# An antibody against ABC-three component system middle component 6

Let us begin with the surface the antibody covered: a largely hydrophobic helical face, bordered by loops and short strands, on ABC-three component system middle component 6 from Escherichia.

The target sequence was: MIISDVTKPSQTLYYLGARLLECLSSNAYSYVDIIDLYNEFKSKNNNSSFTQYIYTLNWLYLLGLVDANENGDLILCF

The starting heavy-chain and light-chain variable domains, each numbered sequentially, were: VH: EVQLVESGGGLVQPGGSLRLSCAASGFTFSDYSSHWVRQAPGKGLEWVASITANGRRSYYADSVKGRFTISADTSKNTAYLQMNSLRAEDTAVYYCARYLLTDDYELDYWGQGTLVTVSS VL: DIQMTQSPSSLSASVGDRVTITCRASQSIYSLLAWYQQKPGKAPKLLIYSASNLQSGVPSRFSGSRSGTDFTLTISSLQPEDFATYYCQQLFLGSLTFGQGTKVEIK

This is the structural model for those sequences.
């Protein structure tokens, strides 16, 4: 099954992920607190809940684009 | 249909090496992370190693750090687990899993497992 | 690494019983927790992702919830096919640790 319109949900996640990466780019040289990043992300994307933000962030992490330290602070890593 | 097939298990002596493979078919994928999870006879699930979808970061359980290496070859849609300095405690069924998150659901695919027995 | 403490390690129950299994994370993992069912000789099967989202094809008698670092899997009315071992798994920070498992046995 190739079609899946499975790409429809991924495309939304792809869009939100891009916005999240943009937020992280403005902080590229330092770790960013996960709640501070959420507030910046939310201000640029008013349809996003905290749960969707965390899900999007985990997606970027599994892709290898974002890393976290032991406190959960975030940084770009590509 | 997505299918994961593990291979490379078998009987090996302590101190030996073995390389497991996990071939995926039914999709092309750069968005899936790859994972190895093992289960010793009669025991619970133990995460072993993970590699990110882009292949740039790998993570290991403390019990295998320095001895096992996870890798992926995206052109072959295959993940690998190189296991060195094997010990009796590494005897387990080794599952590979691939993970994809979507907006509406989470997809995880598991292989059938391949048995590794470390015994003299 | 984040430790997942799962309890109980086993329980006995009858068909129709409400069953509750808990996991506690050693630090915040937000909602990044999954629940799996495993039957002997089979690979684990995903039941719940993101703490409370039911995976497609999983019966609605399964539910998940979160309070802080405490996570709960509930089976509202146990069926014969639900006798299995259940695992939680945290999905935060690249170390994907499992709880110790809970074996649900027939009374």
């Amino acid at each position: 099954m190739i079609i899946s319109d499975v790409t429809k949900p991924s495309q939304t996640l792809y869009y939100l992920g891009a916005r999240l990466l943009e937020c992280l780019s403005s902080n590229a040289y330092s770790y960013v607190d996960i709640i501070d990043l959420y507030n910046e992300f939310k201000s640029k994307n008013n349809n996003s809940s905290f749960t969707q933000y965390i899900y999007t962030l985990n997606w970027l992490y599994l892709l290898g684009l974002v890393d976290a330290n032991e406190n959960g602070d975030l940084i770009l890593c590509f | 249909e997505v299918q994961l097939v593990e291979s490379g298990g078998g009987l090996v002596q302590p101190g030996g090496s073995l390389r497991l493979s996990c071939a995926a078919s039914g999709f092309t994928f750069s968005d899936y992370s790859s994972h190895w999870v093992r289960q010793a006879p009669g025991k619970g699930l133990e995460w072993v190693a993970s590699i990110t979808a882009n292949g740039r970061r790998s993570y290991y359980a403390d019990s295998v750090k320095g001895r096992f290496t996870i890798s992926a070859d995206t052109s072959k849609n295959t993940a690998y687990l190189q296991m060195n300095s094997l010990r009796a405690e590494d005897t387990a069924v080794y599952y590979c899993a691939r993970y994809l998150l979507t907006d509406d659901y989470e997809l995880d695919y598991w292989g059938q497992g391949t048995l590794v027995t470390v015994s003299s | 690494d984040i430790q997942m403490t799962q309890s109980p390690s086993s329980l006995s129950a009858s068909v129709g019983d409400r069953v509750t299994i808990t996991c506690r994370a050693s630090q915040s993992i937000y909602s990044l927790l999954a629940w799996y069912q495993q039957k002997p000789g089979k690979a684990p099967k995903l039941l719940i992702y993101s703490a409370s989202n039911l995976q497609s094809g999983v019966p609605s008698r399964f539910s998940g919830s979160r309070s802080g670092t405490d996570f709960t899997l509930t089976i509202s009315s146990l069926q014969p096919e639900d006798f299995a071992t259940y695992y939680c798994q945290q999905l935060f920070l690249g170390s994907l640790t499992f709880g110790q498992g809970t074996k649900v046995e027939i009374k």

All structures here were computed, and every effect came from comparing predicted interfaces, with nothing measured. Each variant was made from the best design so far, the parent sequence.

## Heavy-chain aspartate 103 to proline

Introducing this proline left predicted binding about intact. The aspartate had touched target Pro9, Thr12 and Leu13 and hydrogen-bonded to the Leu13 backbone. Proline rested against target Leu13 and Tyr55, so nonpolar contact may have offset the lost bond. The parent sequence stayed.

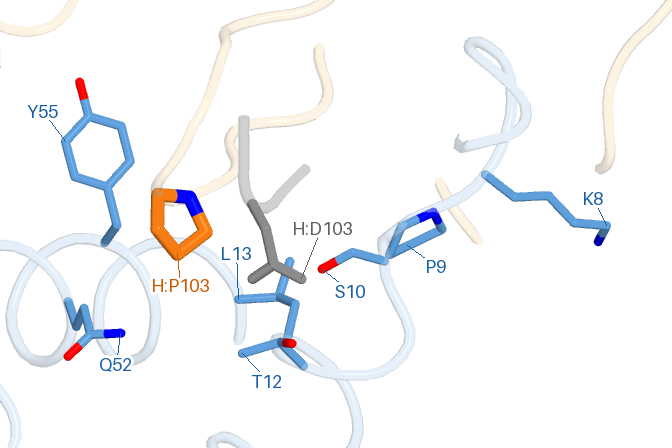
Heavy-chain aspartate 103 to proline, with the old side chain gray, the new one orange, and target residues including Leu13 and Tyr55 blue. Only one of the repeated predictions is pictured each time, with dashes for its possible hydrogen bonds; the text goes by what most predictions agree on, which may be fewer bonds.

## Light-chain phenylalanine 92 to tyrosine

Against the target, tyrosine made for an essentially unchanged binder in the model, and was not kept. Phenylalanine had leaned on target Ile34, whereas tyrosine only grazed target Asn58. The Ile34 contact therefore seemed dispensable.

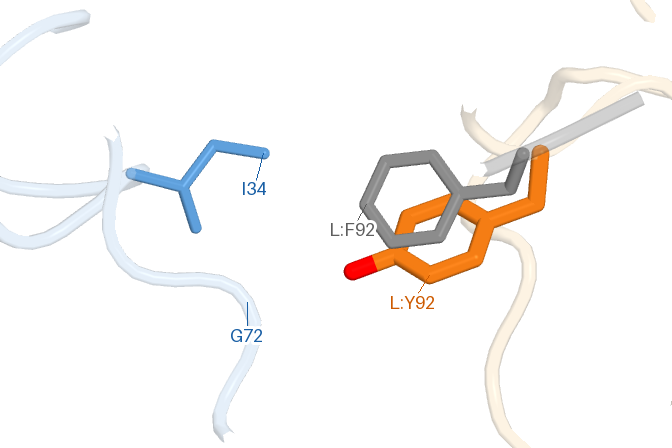
Light-chain phenylalanine 92 to tyrosine, near target Ile34 and Gly72.

## Heavy-chain aspartate 31 to glutamate, arginine 57 to glutamate and threonine 102 to valine

What these substitutions produced was weaker predicted binding, and they were dropped. Heavy-chain Asp31 had brushed target Leu63, Arg57 had formed a salt bridge with target Asp67, and the Thr102 backbone had bonded to target Tyr55. The variant could not be placed reliably. Glutamate facing Asp67 would be repulsive, but no substitution was isolated.

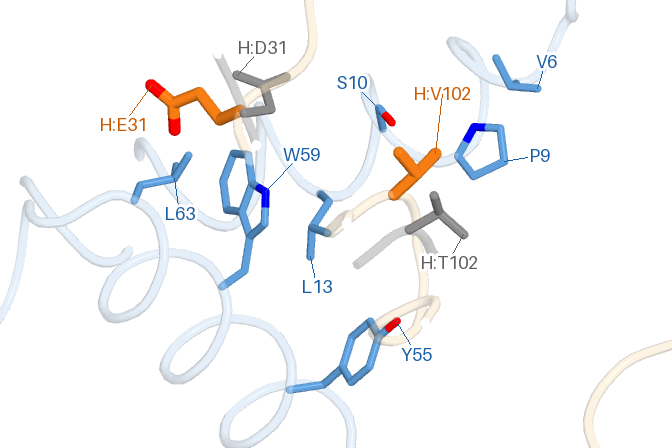
Heavy-chain aspartate 31 to glutamate and threonine 102 to valine, laid onto the parent's pose near target Tyr55 and Leu63.

## Heavy-chain threonine 102 to glycine

The binder bearing this glycine was predicted to stick about as well as the parent sequence, which was retained. The pose shifted, and the backbone hydrogen bond to target Tyr55 gave way to a faint contact with Leu13. Apparently the interface could rearrange without threonine.

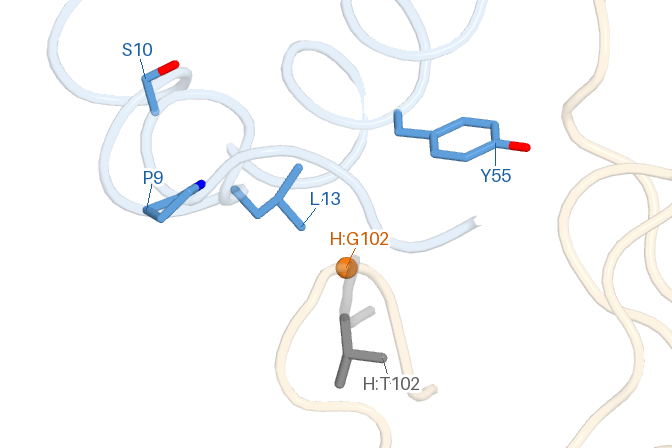
Heavy-chain threonine 102 to glycine, near target Leu13 and Tyr55.

## Heavy-chain asparagine 54 to glutamine

Introducing glutamine lowered predicted binding, so asparagine stayed. It had hydrogen-bonded to the backbone of target Leu63 and Gly64, while the variant had no dependable pose. Glutamine offers the same amide on a longer arm, which probably overshot those partners.

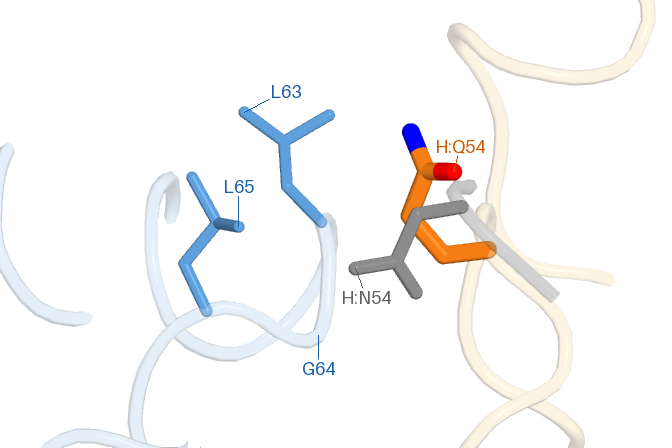
Heavy-chain asparagine 54 to glutamine, near target Leu63, Gly64 and Leu65.

## Heavy-chain leucine 101 to glutamate and light-chain tyrosine 30 to phenylalanine

This pair made for a worse predicted binder and was discarded. The leucine had nestled against target Tyr55, Asn58, Trp59 and Leu62, and the tyrosine against target Ile34, Phe50 and Ile54. The new pose was uncertain. Burying a charge in the leucine's greasy site could be costly, although the missing tyrosine hydroxyl may also have mattered.

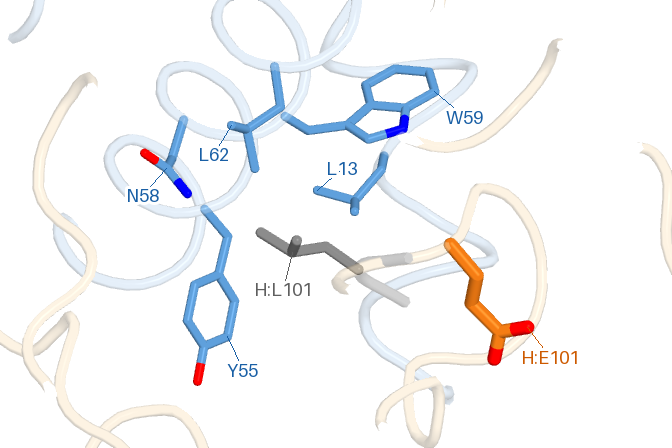
Heavy-chain leucine 101 to glutamate, near target Tyr55, Asn58, Trp59 and Leu62.

## Heavy-chain aspartate 103 to glutamate

What glutamate produced here was nearly unaltered predicted binding, and the parent sequence stood. It lost aspartate's bond to target Leu13 and only skimmed target Ser10, Thr12, Gln52 and Tyr55. A new hydrogen bond from heavy-chain Tyr32 to the target Thr7 backbone perhaps compensated.

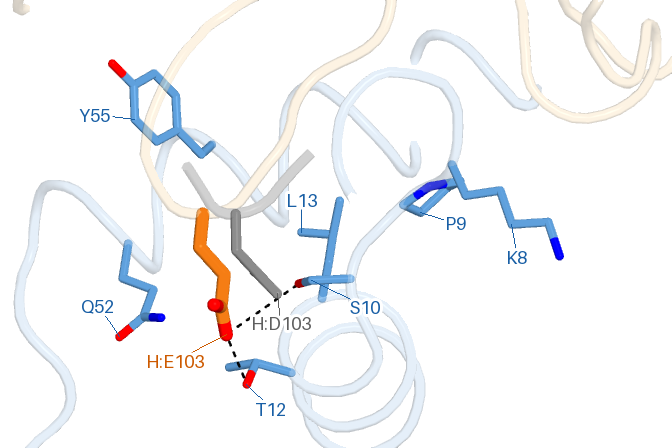
Heavy-chain aspartate 103 to glutamate, near target Thr12, Leu13 and Tyr55.

## Heavy-chain asparagine 54 to tryptophan, arginine 57 to tyrosine and tyrosine 105 to phenylalanine

The binder bearing these aromatics stuck worse than the parent sequence in the prediction, and was set aside. No trustworthy pose emerged. Tryptophan could hardly copy asparagine's bonds to target Leu63 and Gly64, and tyrosine lacked the charge to pair with target Asp67. Heavy-chain Tyr105 had bonded to target Tyr55 through its backbone, which phenylalanine shares. Their individual effects remained unknown.

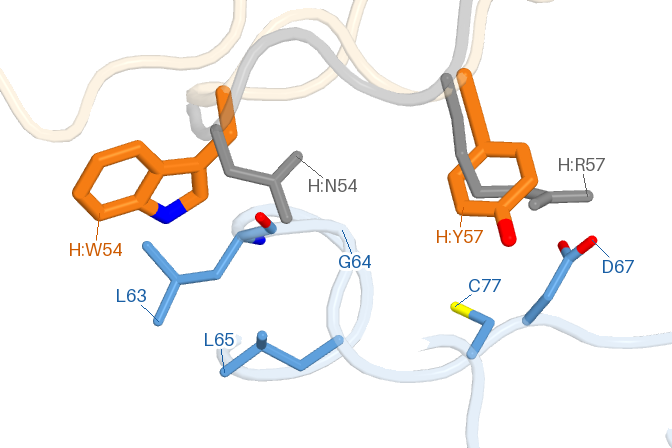
Heavy-chain asparagine 54 to tryptophan and arginine 57 to tyrosine, near target Leu63, Gly64 and Asp67.

## Heavy-chain serine 33 to tryptophan, arginine 57 to asparagine and aspartate 103 to tryptophan

Introducing this trio reduced predicted binding, and it was not kept. The model found no convincing pose. Tryptophans may have crowded the places where serine met target Leu62 and aspartate met target Leu13. Losing arginine's salt bridge to target Asp67 was another plausible cause.

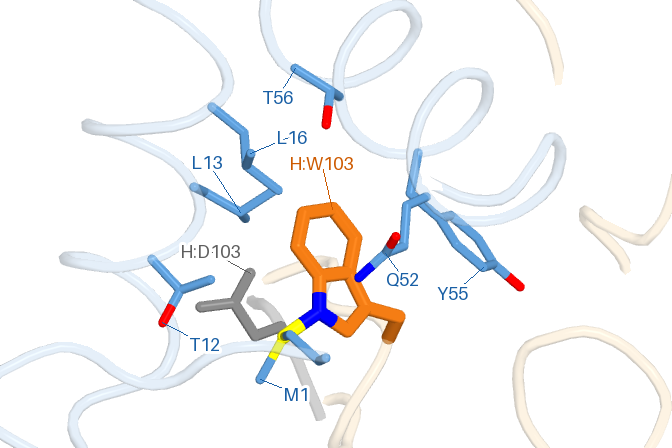
Heavy-chain aspartate 103 to tryptophan, near target Thr12, Leu13 and Tyr55.

## Light-chain tyrosine 30 to tryptophan

Against the target, tryptophan made for a poorer predicted binder, so tyrosine remained. Its fit against target Ile34, Phe50 and Ile54 gave way to an unresolved pose. Aromatic character alone was apparently insufficient, and the larger ring may not have fitted.

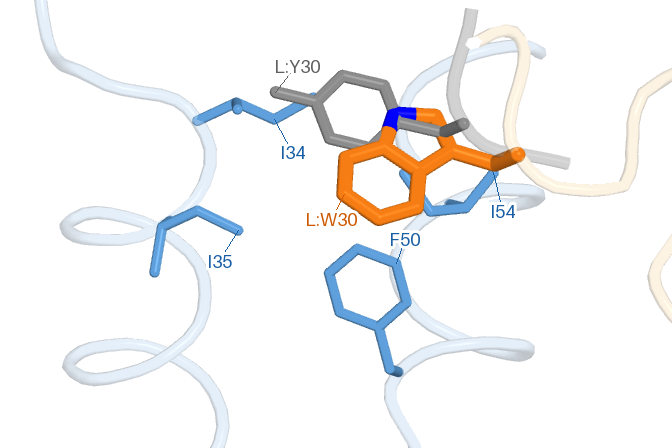
Light-chain tyrosine 30 to tryptophan, near target Ile34, Phe50 and Ile54.

## Heavy-chain tyrosine 99 to arginine

What arginine produced was far weaker predicted binding, and it was dropped. The tyrosine had made no consistent target contact and the variant had no reliable pose, so contacts did not explain the loss. Perhaps the ring supported the third heavy-chain binding loop.

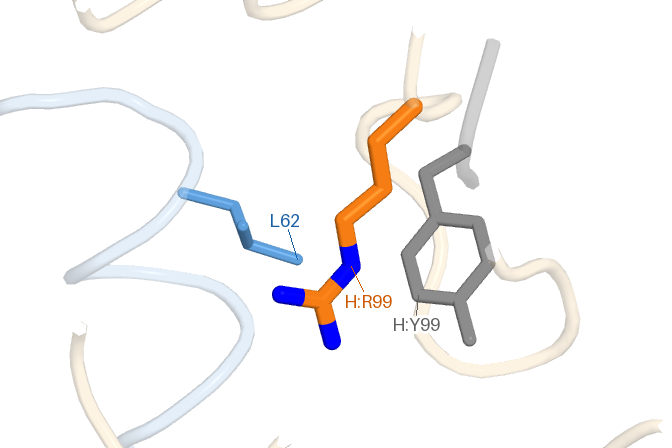
Heavy-chain tyrosine 99 to arginine, near target Leu62.

## Light-chain alanine 51 to aspartate

The binder bearing this aspartate was predicted to stick better than the parent sequence, and replaced it. Neither residue steadily touched the target, leaving the gain unexplained. An indirect effect on the second light-chain binding loop was one possibility.

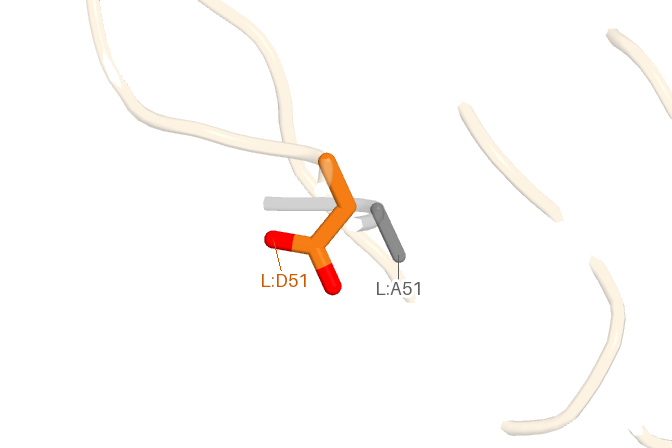
Light-chain alanine 51 to aspartate, with no target residue close enough to draw.

## Light-chain glycine 94 to leucine

Introducing leucine lowered predicted binding, and glycine stayed. Glycine had grazed target Tyr61, whereas leucine pressed against Tyr61 and Leu62. However, the pose shifted and heavy-chain Asp103 lost its packing against target Leu13. In this background, the local gain seemed to carry a cost elsewhere.

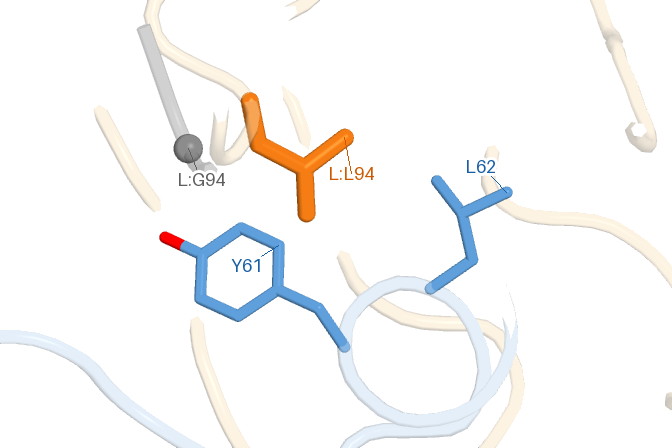
Light-chain glycine 94 to leucine, near target Tyr61 and Leu62.

## Heavy-chain aspartate 104 to tyrosine and glutamate 106 to proline

This pair made for a better predicted binder, which became the parent sequence. Before and after, position 104 only brushed target Thr7, and position 106 target Tyr55. Light-chain Tyr49 gained contact with target Tyr55, while light-chain Phe92 left target Ile34. Shedding negative charge or stiffening the loop might have helped, but the substitutions were not separated.

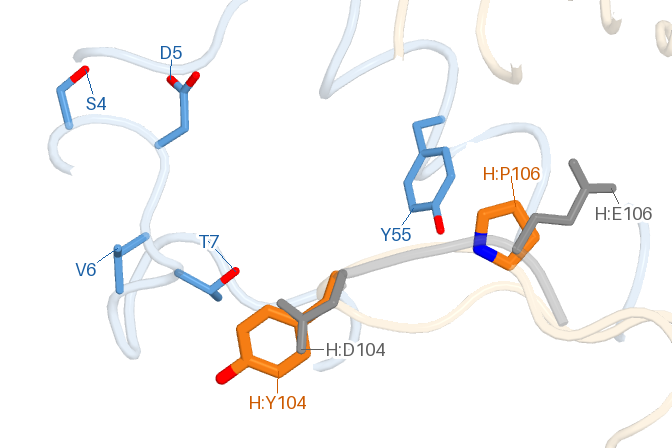
Heavy-chain aspartate 104 to tyrosine and glutamate 106 to proline, near target Thr7 and Tyr55.

## Heavy-chain phenylalanine 29 to serine, with light-chain leucine 91 to glutamine and glycine 94 to leucine

What these substitutions produced was tighter predicted binding, and all were carried forward. Heavy-chain position 29 still made no steady contact, and light-chain position 91 still grazed target Asn58. Light-chain Leu94 met target Leu62, where glycine had made no lasting contact. Heavy-chain Asp31 settled against target Leu63, and heavy-chain Tyr104 against target Met1 and Val6. Since this leucine had hurt earlier, its effect probably depended on its surroundings, and no single substitution could be credited.

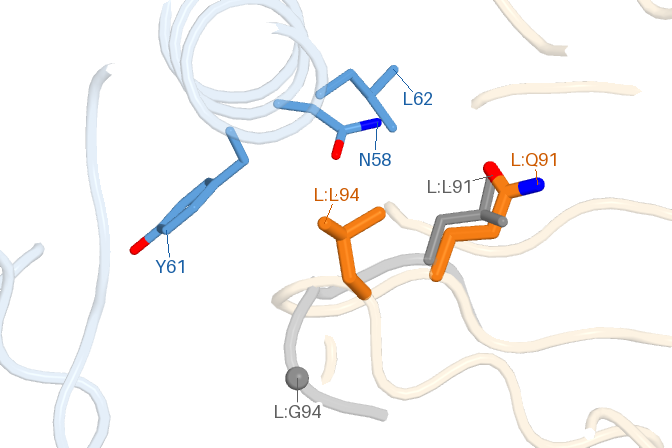
Light-chain glycine 94 to leucine and leucine 91 to glutamine, near target Asn58, Tyr61 and Leu62.

## What the target wanted from a binder

That variant was the best overall, with a confidently modelled interface and far better predicted binding than the start. It carried heavy-chain Ser29, Tyr104 and Pro106, and light-chain Asp51, Gln91 and Leu94.

Its sequence was: VH: EVQLVESGGGLVQPGGSLRLSCAASGFTSSDYSSHWVRQAPGKGLEWVASITANGRRSYYADSVKGRFTISADTSKNTAYLQMNSLRAEDTAVYYCARYLLTDYYPLDYWGQGTLVTVSS VL: DIQMTQSPSSLSASVGDRVTITCRASQSIYSLLAWYQQKPGKAPKLLIYSDSNLQSGVPSRFSGSRSGTDFTLTISSLQPEDFATYYCQQQFLLSLTFGQGTKVEIK

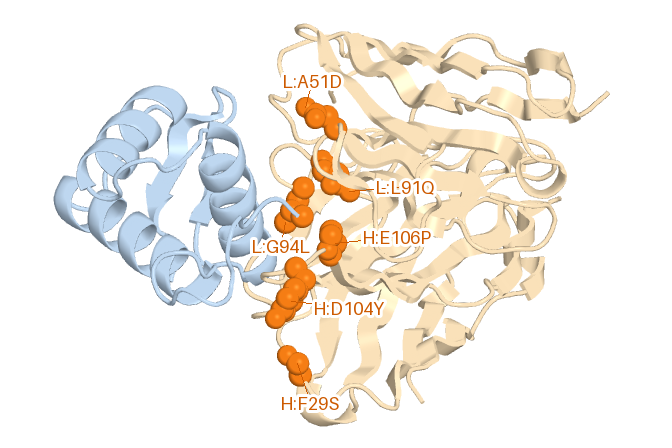
The final complex, with the target pale blue, the binder pale orange and the substituted side chains as orange spheres.

The predictions favored a fitted hydrophobic center, with heavy-chain Leu101 against target Tyr55, Trp59 and Leu62, and light-chain Tyr30 against target Ile34, Phe50 and Ile54. At the edge they favored a short amide, heavy-chain Asn54, for the target Leu63 and Gly64 backbone. They also appeared to favor positive heavy-chain Arg57 opposite target Asp67, although it was never changed alone. Heavy-chain Tyr104 and light-chain Leu94 extended the nonpolar contact in the final combination, while heavy-chain positions 102 and 103 and light-chain position 92 tolerated some change.

The predictions argued against lengthening heavy-chain Asn54, enlarging light-chain Tyr30 and, less directly, charging heavy-chain position 101. Most strongly, they disfavored arginine in place of heavy-chain Tyr99, whose ring lay against target Leu62 in the final model.